# Mutating an antibody Fv against a homing endonuclease

The target is a homing endonuclease LAGLIDADG domain-containing protein from unclassified Caudoviricetes.

Target sequence: MERVIKTVSFFLKCQGAKDFSINQRNNILYVSCSDKKDAIRELYDFIRFDYNPYHKNVLIPTLKNDFLLSIEVKQ

Starting Fv, with VH and VL each numbered sequentially: VH: QVQLQQSGAELMKPGASVKISCKSTGYDGKYSFSEWIKQRPGHGLEWIGEILQGRGMANYNEKFKGKATFTADTSSNTAYMQLSSLTFEDSAVYYCARDNGDTDNGPMAYWGQGTSVTVSS VL: DIVMTQSPSSLSASLGGRVTITCKASQDVRDNLGWYQHRPGKGPRLLIHYASRLHPGIPSRFSGGGSGRDYSFNISNLEPEDIATYYCLQEGGTPTFGGGTKLEIK

This is the structural model for those sequences.
Amino acid sequence: MERVIKTVSFFLKCQGAKDFSINQRNNILYVSCSDKKDAIRELYDFIRFDYNPYHKNVLIPTLKNDFLLSIEVKQ
Amino acid sequence: QVQLQQSGAELMKPGASVKISCKSTGYDGKYSFSEWIKQRPGHGLEWIGEILQGRGMANYNEKFKGKATFTADTSSNTAYMQLSSLTFEDSAVYYCARDNGDTDNGPMAYWGQGTSVTVSS
Amino acid sequence: DIVMTQSPSSLSASLGGRVTITCKASQDVRDNLGWYQHRPGKGPRLLIHYASRLHPGIPSRFSGGGSGRDYSFNISNLEPEDIATYYCLQEGGTPTFGGGTKLEIK
């Protein structure tokens, strides 16, 4: 989980986002960002298409709206 | 076993630029962080920044913005750091460090041997 | 930036003995703290990650603990190879190292 949080935070910072939050509930991360246009959509695409899961972990992103993404880490 | 090999020592003049390489062998996950760390003689360790291999995205410590630039070549598993406009304060040993990509074996788990940069007139 | 205050800056101990090193963070780092060994002439080596998790291949005589802002690191049954400088590193924010602890063995 810690690596996914680091990677998500890193990605958003590189997109120029300055005000975002990452909240963990069990095995799900809730990522919100409203200060950078398309940041959540681009993060969703990154997780879905580019950031392959760990050999023992599976990442399932769900785009909740333009400003909120959930990422489930399944084993 | 993941192993990191850095390029050799550099003797540089003030105002020049230098590029340090860090080649990894062994497990080389596409999405792993390469970290860069500075150690001045007789001093502790200072984090310069990191690059996410595979995407080429980098995050810099604010103190090193404009000083350090990271690149990576995923086909050769080599990360690079360029230091520009060298001054005497840039004289240090520079380390690269890397994690296992997508595994939870810990951040900065593997370190290179260090590259000594000496800036002298 | 999160300031890491590492204590002591140096210490001397006997073979077979035990030492404790501490790091205090200026803010809660939520266990995002590692302990590293830096032997002369070698690159640093990860010993402990996430405050208390022993890195694979590291002897169990190394241990870590603490939470929040206050973290500790222990070496028991000291061996000659333990002569090194030890650092904590937090990654709760922009990564910062403690000032280091130089360990000598008499």

All structures and effects on binding described here are computed, not measured.

## VH Arg55→Lys

Problem: What happens when one positive side chain replaces another in CDR-H2?

Solution: The variant is predicted to bind better and becomes the template. The starting design has no reliable pose, so there are no earlier contacts to compare. VH Lys55 lies against target Phe46 and forms a salt bridge with target Asp50. A carbon chain ending in a charge suits this pair, though arginine offers that too, so the preference for lysine is unexplained.

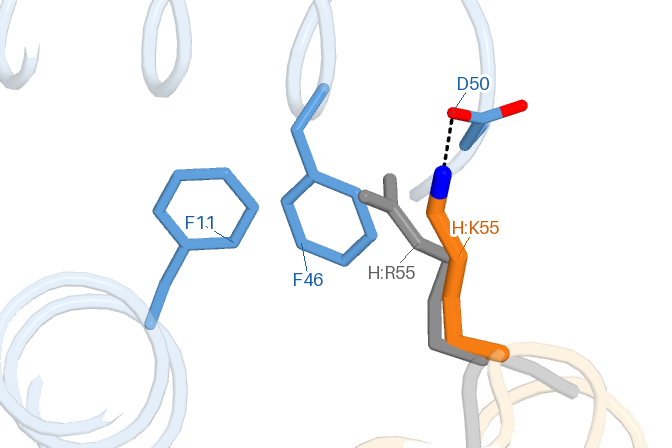
VH Arg55→Lys, with the old side chain gray, the new one orange, and target Phe11, Phe46 and Asp50 blue. These views use one predicted model apiece and draw its polar contacts as dashes; some don't hold up in repeat predictions, and the text doesn't count them.

## VH Glu50→Asp

Problem: Does it matter if this CDR-H2 acid is one carbon shorter?

Solution: Predicted binding is worse, and the template stays. VH Glu50 forms a salt bridge with target Lys6 and packs against target Phe10, whereas the aspartate variant cannot be placed reliably. The charge is unchanged, so reach is probably what matters.

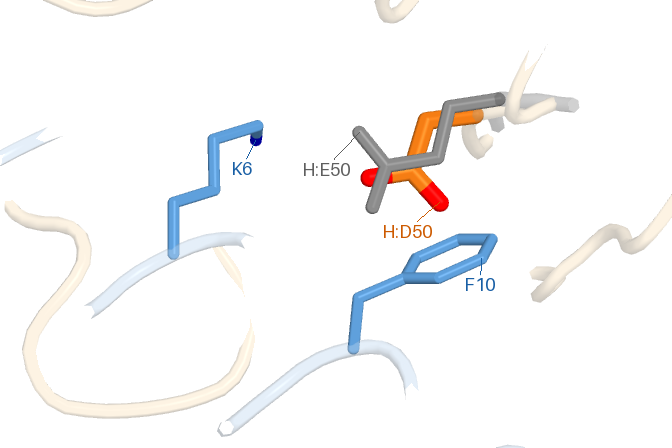
VH Glu50→Asp with target Lys6 and Phe10.

## VH Phe33→Arg

Problem: How does a positive charge fare in place of this CDR-H1 ring?

Solution: This variant is predicted to bind far worse and is dropped. VH Phe33 rests on Lys6, Thr7 and Phe10 of a target helix, while arginine leaves no dependable pose. Losing the ring and bringing a like charge near target Lys6 may both contribute.

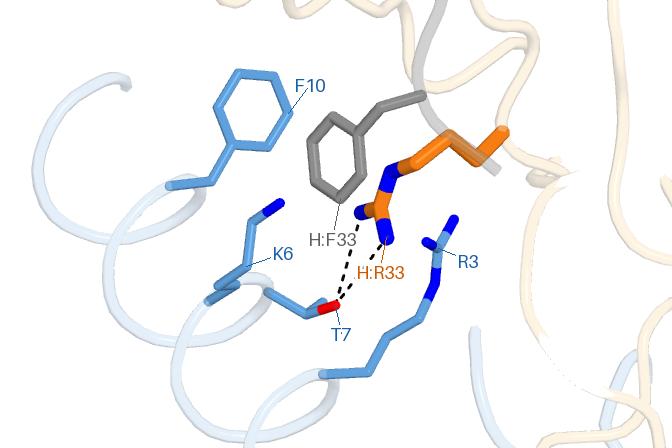
VH Phe33→Arg with target Arg3, Lys6, Thr7 and Phe10.

## VH Asp104→Pro

Problem: What does proline do at this point in CDR-H3?

Solution: The Fv is expected to bind far worse, so the template is retained. VH Asp104 sits near the like charge of target Glu2, yet replacing it with proline leaves the pose uncertain. Proline restricts the backbone and lacks an amide hydrogen, so a distorted loop may outweigh any relief from repulsion.

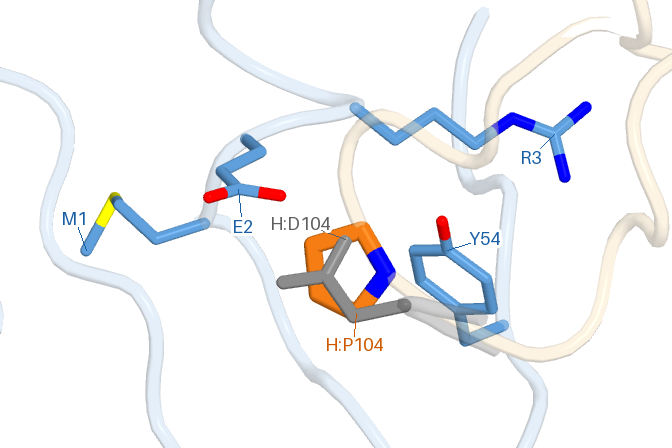
VH Asp104→Pro with target Met1, Glu2, Arg3 and Tyr54.

## VH Gly106→Ile

Problem: What follows when a CDR-H3 glycine gains a branched side chain?

Solution: Predicted binding improves, making this the template. VH Gly106 only grazes target Glu2, and isoleucine makes no lasting target contact. Elsewhere, VH Asn105 now packs against target Glu2 and Arg3, and VH Tyr31 against target Asn52. The benefit seems indirect, perhaps from a less flexible loop.

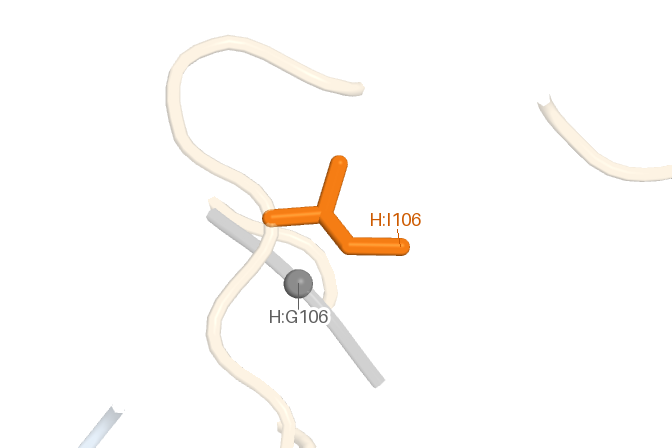
VH Gly106→Ile, with no target residue close enough to be drawn.

## VH Asn59→Leu

Problem: How does a nonpolar residue compare with an amide of similar size in CDR-H2?

Solution: Leucine is predicted to bind better and is carried forward. VH Asn59 touches target Phe10, while leucine extends the contact along the helix to target Lys13 and Cys14. A ring, a cysteine and a lysine's carbon chain plausibly favor a hydrophobic partner. The gain comes despite the loss of a salt bridge between VH Glu35 and target Lys6.

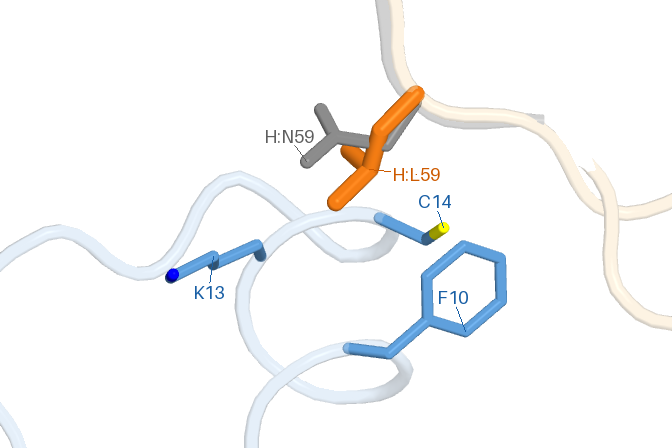
VH Asn59→Leu with target Phe10, Lys13 and Cys14.

## VH Phe33→Asp

Problem: What if this CDR-H1 position carries a negative charge?

Solution: The prediction is far worse binding, and phenylalanine stays. In the template, VH Phe33 packs against target Lys6 and Phe10. Aspartate still touches Phe10 and forms a salt bridge with Lys6, but that apparently cannot replace a broad nonpolar surface. With either charge faring badly, the ring itself seems important.

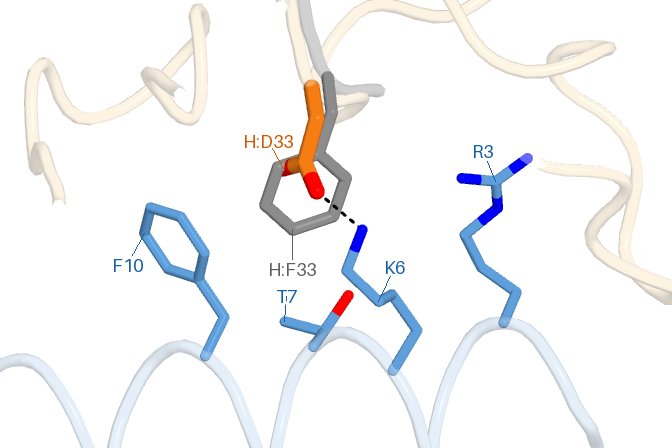
VH Phe33→Asp with target Arg3, Lys6, Thr7 and Phe10.

## VH Phe33→Ile and Gly101→Ser

Problem: What comes of an aliphatic residue in CDR-H1 together with a serine in CDR-H3?

Solution: The pair is predicted to bind worse and is set aside. VH Ile33 keeps the ring's partners, target Lys6 and Phe10. VH Ser101 makes a backbone hydrogen bond with target Arg3, which glycine only brushes. VH Lys30 and Tyr31 gain contact with target Tyr54, and Tyr31 also bonds with Arg3.

However, VH Glu50 loses its salt bridge to target Lys6, VH Met57 leaves target Phe10, and VH Asn100 loses its hydrogen bond to target Arg3. These losses may outweigh the gains, but neither mutation can be singled out.

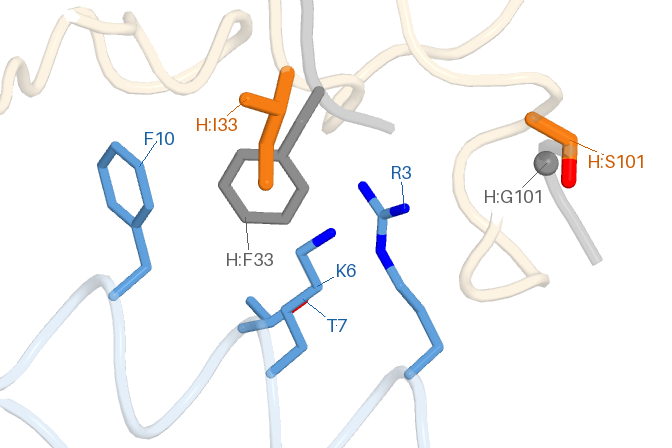
VH Phe33→Ile and Gly101→Ser with target Arg3, Lys6, Thr7 and Phe10.

## VH Tyr31→Trp and Ser34→Val

Problem: How does CDR-H1 respond to a larger ring and a nearby valine?

Solution: Together they are predicted to bind better, and both enter the template. VH Tyr31 packs against target Asp50, Tyr51 and Asn52. Tryptophan keeps these, reaches target Phe46 and Pro53, and hydrogen-bonds to Asn52. Its broad ring seems suited to this junction of helix and loop.

Neither serine nor valine at VH 34 steadily touches the target, but valine could act indirectly, so the credit cannot be divided. Meanwhile, VH Thr103 gains a backbone-to-backbone hydrogen bond with target Glu2 and contact with target Tyr54, while VH Asn100 and Asn105 lose hydrogen bonds to target Arg3.

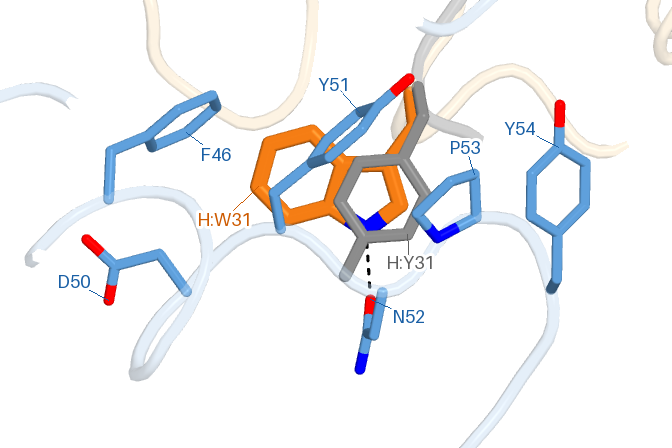
VH Tyr31→Trp with target Phe46, Asp50, Tyr51, Asn52, Pro53 and Tyr54.

## VH Asn105→Ser

Problem: What is the effect of a smaller polar residue here in CDR-H3?

Solution: Serine is predicted to bind worse, so asparagine remains. VH Asn105 lies against target Glu2, Arg3 and Lys6, but serine reaches only Arg3. VH Thr103 also loses its backbone pairing with target Glu2 and Arg3, although the salt bridge from VH Glu35 to target Lys6 returns. Asparagine's extra bulk may help seat the loop.

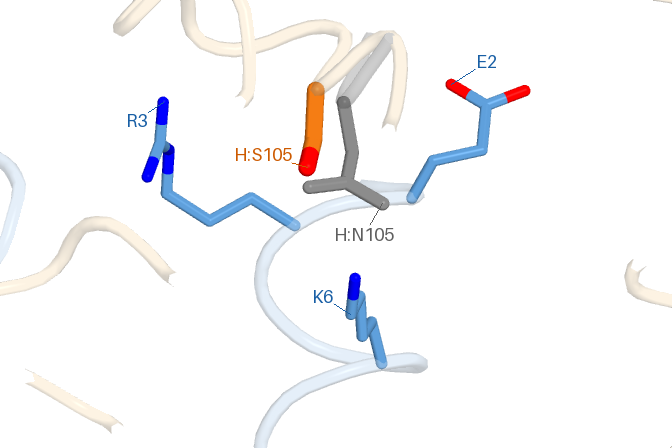
VH Asn105→Ser with target Glu2, Arg3 and Lys6.

## VH Asp102→Glu

Problem: Does lengthening this CDR-H3 acid change anything?

Solution: Predicted binding is about the same, and the template stands. VH Asp102 hardly touches target Arg3, whereas glutamate makes a backbone hydrogen bond with it. VH Glu35 bridges to target Lys6, and VH Asn100 bonds with target Arg3. VH Asn105 gains a backbone hydrogen bond with target Glu2 but loses contact with Lys6. The added polar contacts bring no clear benefit.

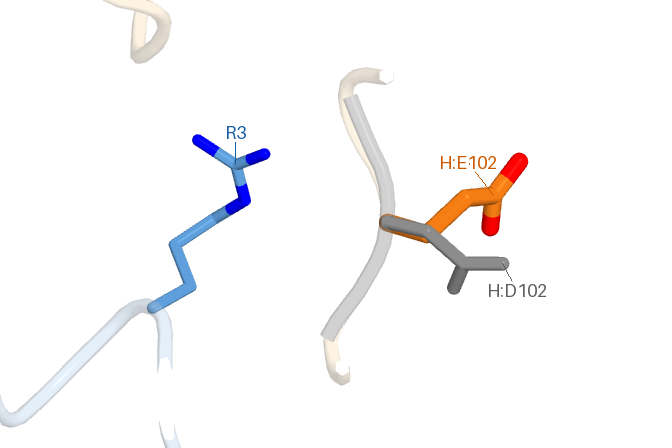
VH Asp102→Glu with target Arg3.

## VH Ala109→Glu

Problem: What does an added charge do near the end of CDR-H3?

Solution: The variant is expected to bind worse and is not kept. Neither residue has a lasting target contact. Yet VH Thr103 loses its backbone pairing with target Glu2 and Arg3, and VH Asn105 leaves target Lys6, even as VH Glu35 bridges to that lysine. The mutation probably shifts the loop from a distance.

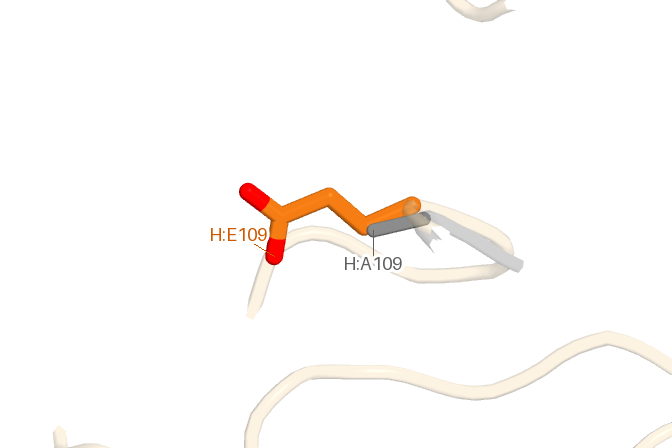
VH Ala109→Glu, with no target residue near enough to be drawn.

## VH Ser32→Leu and Asp104→Leu

Problem: How do leucines fare in CDR-H1 and CDR-H3 together?

Solution: Worse binding is predicted, leaving the template unchanged. VH Leu32, like serine, only skims target Arg3. VH Leu104 packs against target Glu2, which aspartate scarcely meets. VH Asn100 gains a hydrogen bond to target Arg3, but VH Thr103 loses its backbone bond to Glu2. Nonpolar groups may suit these charged neighbors poorly, though the two effects cannot be separated.

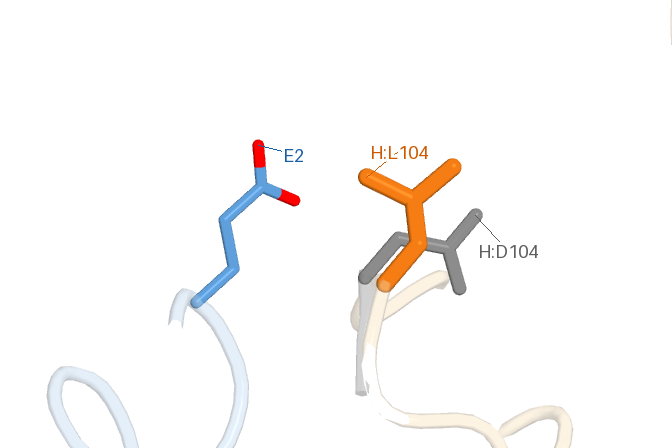
VH Asp104→Leu with target Glu2.

## VH Thr103→Gln

Problem: What happens with a longer polar side chain in the middle of CDR-H3?

Solution: Glutamine is predicted to bind about equally well, and threonine stays. Both pair their backbone with that of target Glu2 and Arg3, and both lean on target Tyr54. Glutamine adds a backbone hydrogen bond with Tyr54. The position appears to work largely through its main chain.

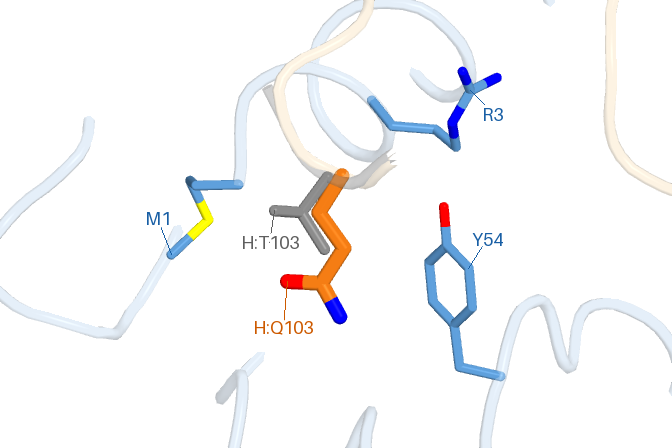
VH Thr103→Gln with target Met1, Arg3 and Tyr54.

## VH Lys30→Tyr

Problem: How does a ring compare with lysine at this CDR-H1 position?

Solution: Predicted binding hardly changes, so the mutation is not adopted. VH Lys30 just grazes target Asn52, and tyrosine has no stable contact. VH Lys55 shifts its packing from target Phe46 to Asp50, and VH Asn100 and Asn105 gain hydrogen bonds to target Arg3. VH Thr103 loses its backbone bond to target Glu2, so that loss is not always costly.

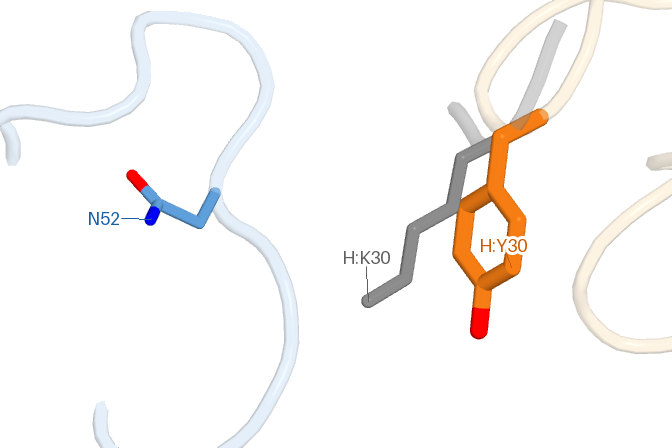
VH Lys30→Tyr with target Asn52.

## VL Tyr50→Asn

Problem: What follows from replacing a CDR-L2 ring with a small amide?

Solution: The variant is expected to bind much as the template does and is not kept. Neither residue at VL 50 consistently touches the target, which probably explains the indifference.

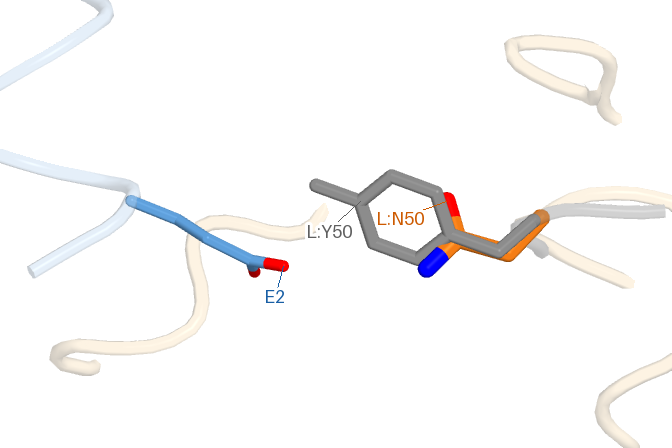
VL Tyr50→Asn with target Glu2.

## VL Tyr50→Asp

Problem: And what does an acid do at the same position?

Solution: Predicted binding is again essentially unchanged, and tyrosine remains. Aspartate also makes no lasting target contact, suggesting that this position lies outside the working interface.

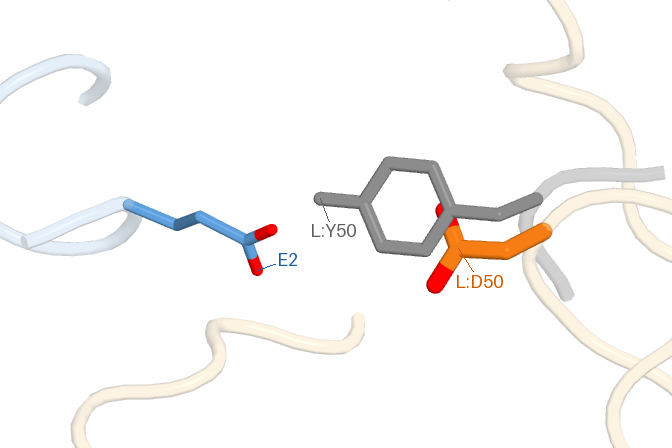
VL Tyr50→Asp with target Glu2.

## The final design

The best design carries VH Tyr31→Trp, Ser34→Val, Arg55→Lys, Asn59→Leu and Gly106→Ile. It is predicted to bind far better than the start, with a confidently modelled interface.

Final sequence: VH: QVQLQQSGAELMKPGASVKISCKSTGYDGKWSFVEWIKQRPGHGLEWIGEILQGKGMALYNEKFKGKATFTADTSSNTAYMQLSSLTFEDSAVYYCARDNGDTDNIPMAYWGQGTSVTVSS VL: DIVMTQSPSSLSASLGGRVTITCKASQDVRDNLGWYQHRPGKGPRLLIHYASRLHPGIPSRFSGGGSGRDYSFNISNLEPEDIATYYCLQEGGTPTFGGGTKLEIK

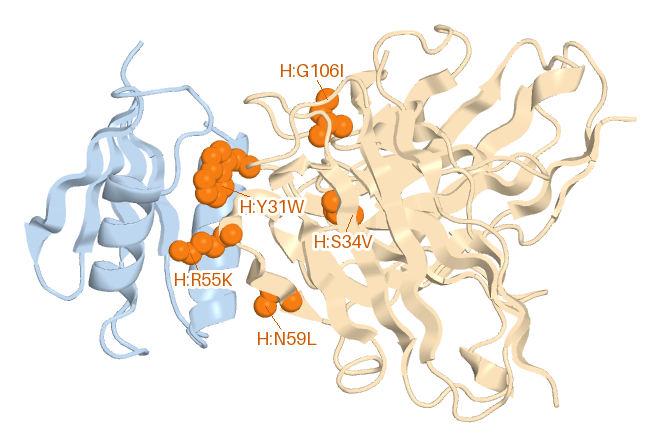
The final complex, with the target pale blue, the binder pale orange, and side chains that differ from the start as orange spheres.

## What this target wants from a binder

The predictions favor an interface carried by VH and centered on nonpolar cover for target Phe10. VH Phe33, Leu52, Met57 and Leu59 surround that ring, with Met57 and Leu59 extending to target Cys14. An aromatic is favored at VH 33 and a hydrophobic side chain at VH 59. Around target Phe46 and Asp50 to Pro53, the best design places a large ring that can hydrogen-bond, VH Trp31, introduced together with Val34.

Charges are favored where their geometry fits: VH Glu50 with target Lys6, and VH Lys55 with target Asp50. VH Asp99 also pairs with target Arg3. CDR-H3 meets target Glu2 and Arg3 through the backbone of VH 103 and the side chain of VH Asn105, probably supported by VH Ile106.

The predictions argue against either charge at VH 33, shorter side chains at VH 50 or 105, proline at VH 104 and glutamate at VH 109. An extra salt bridge or hydrogen bond is not enough reason to give up close packing or a well-seated loop.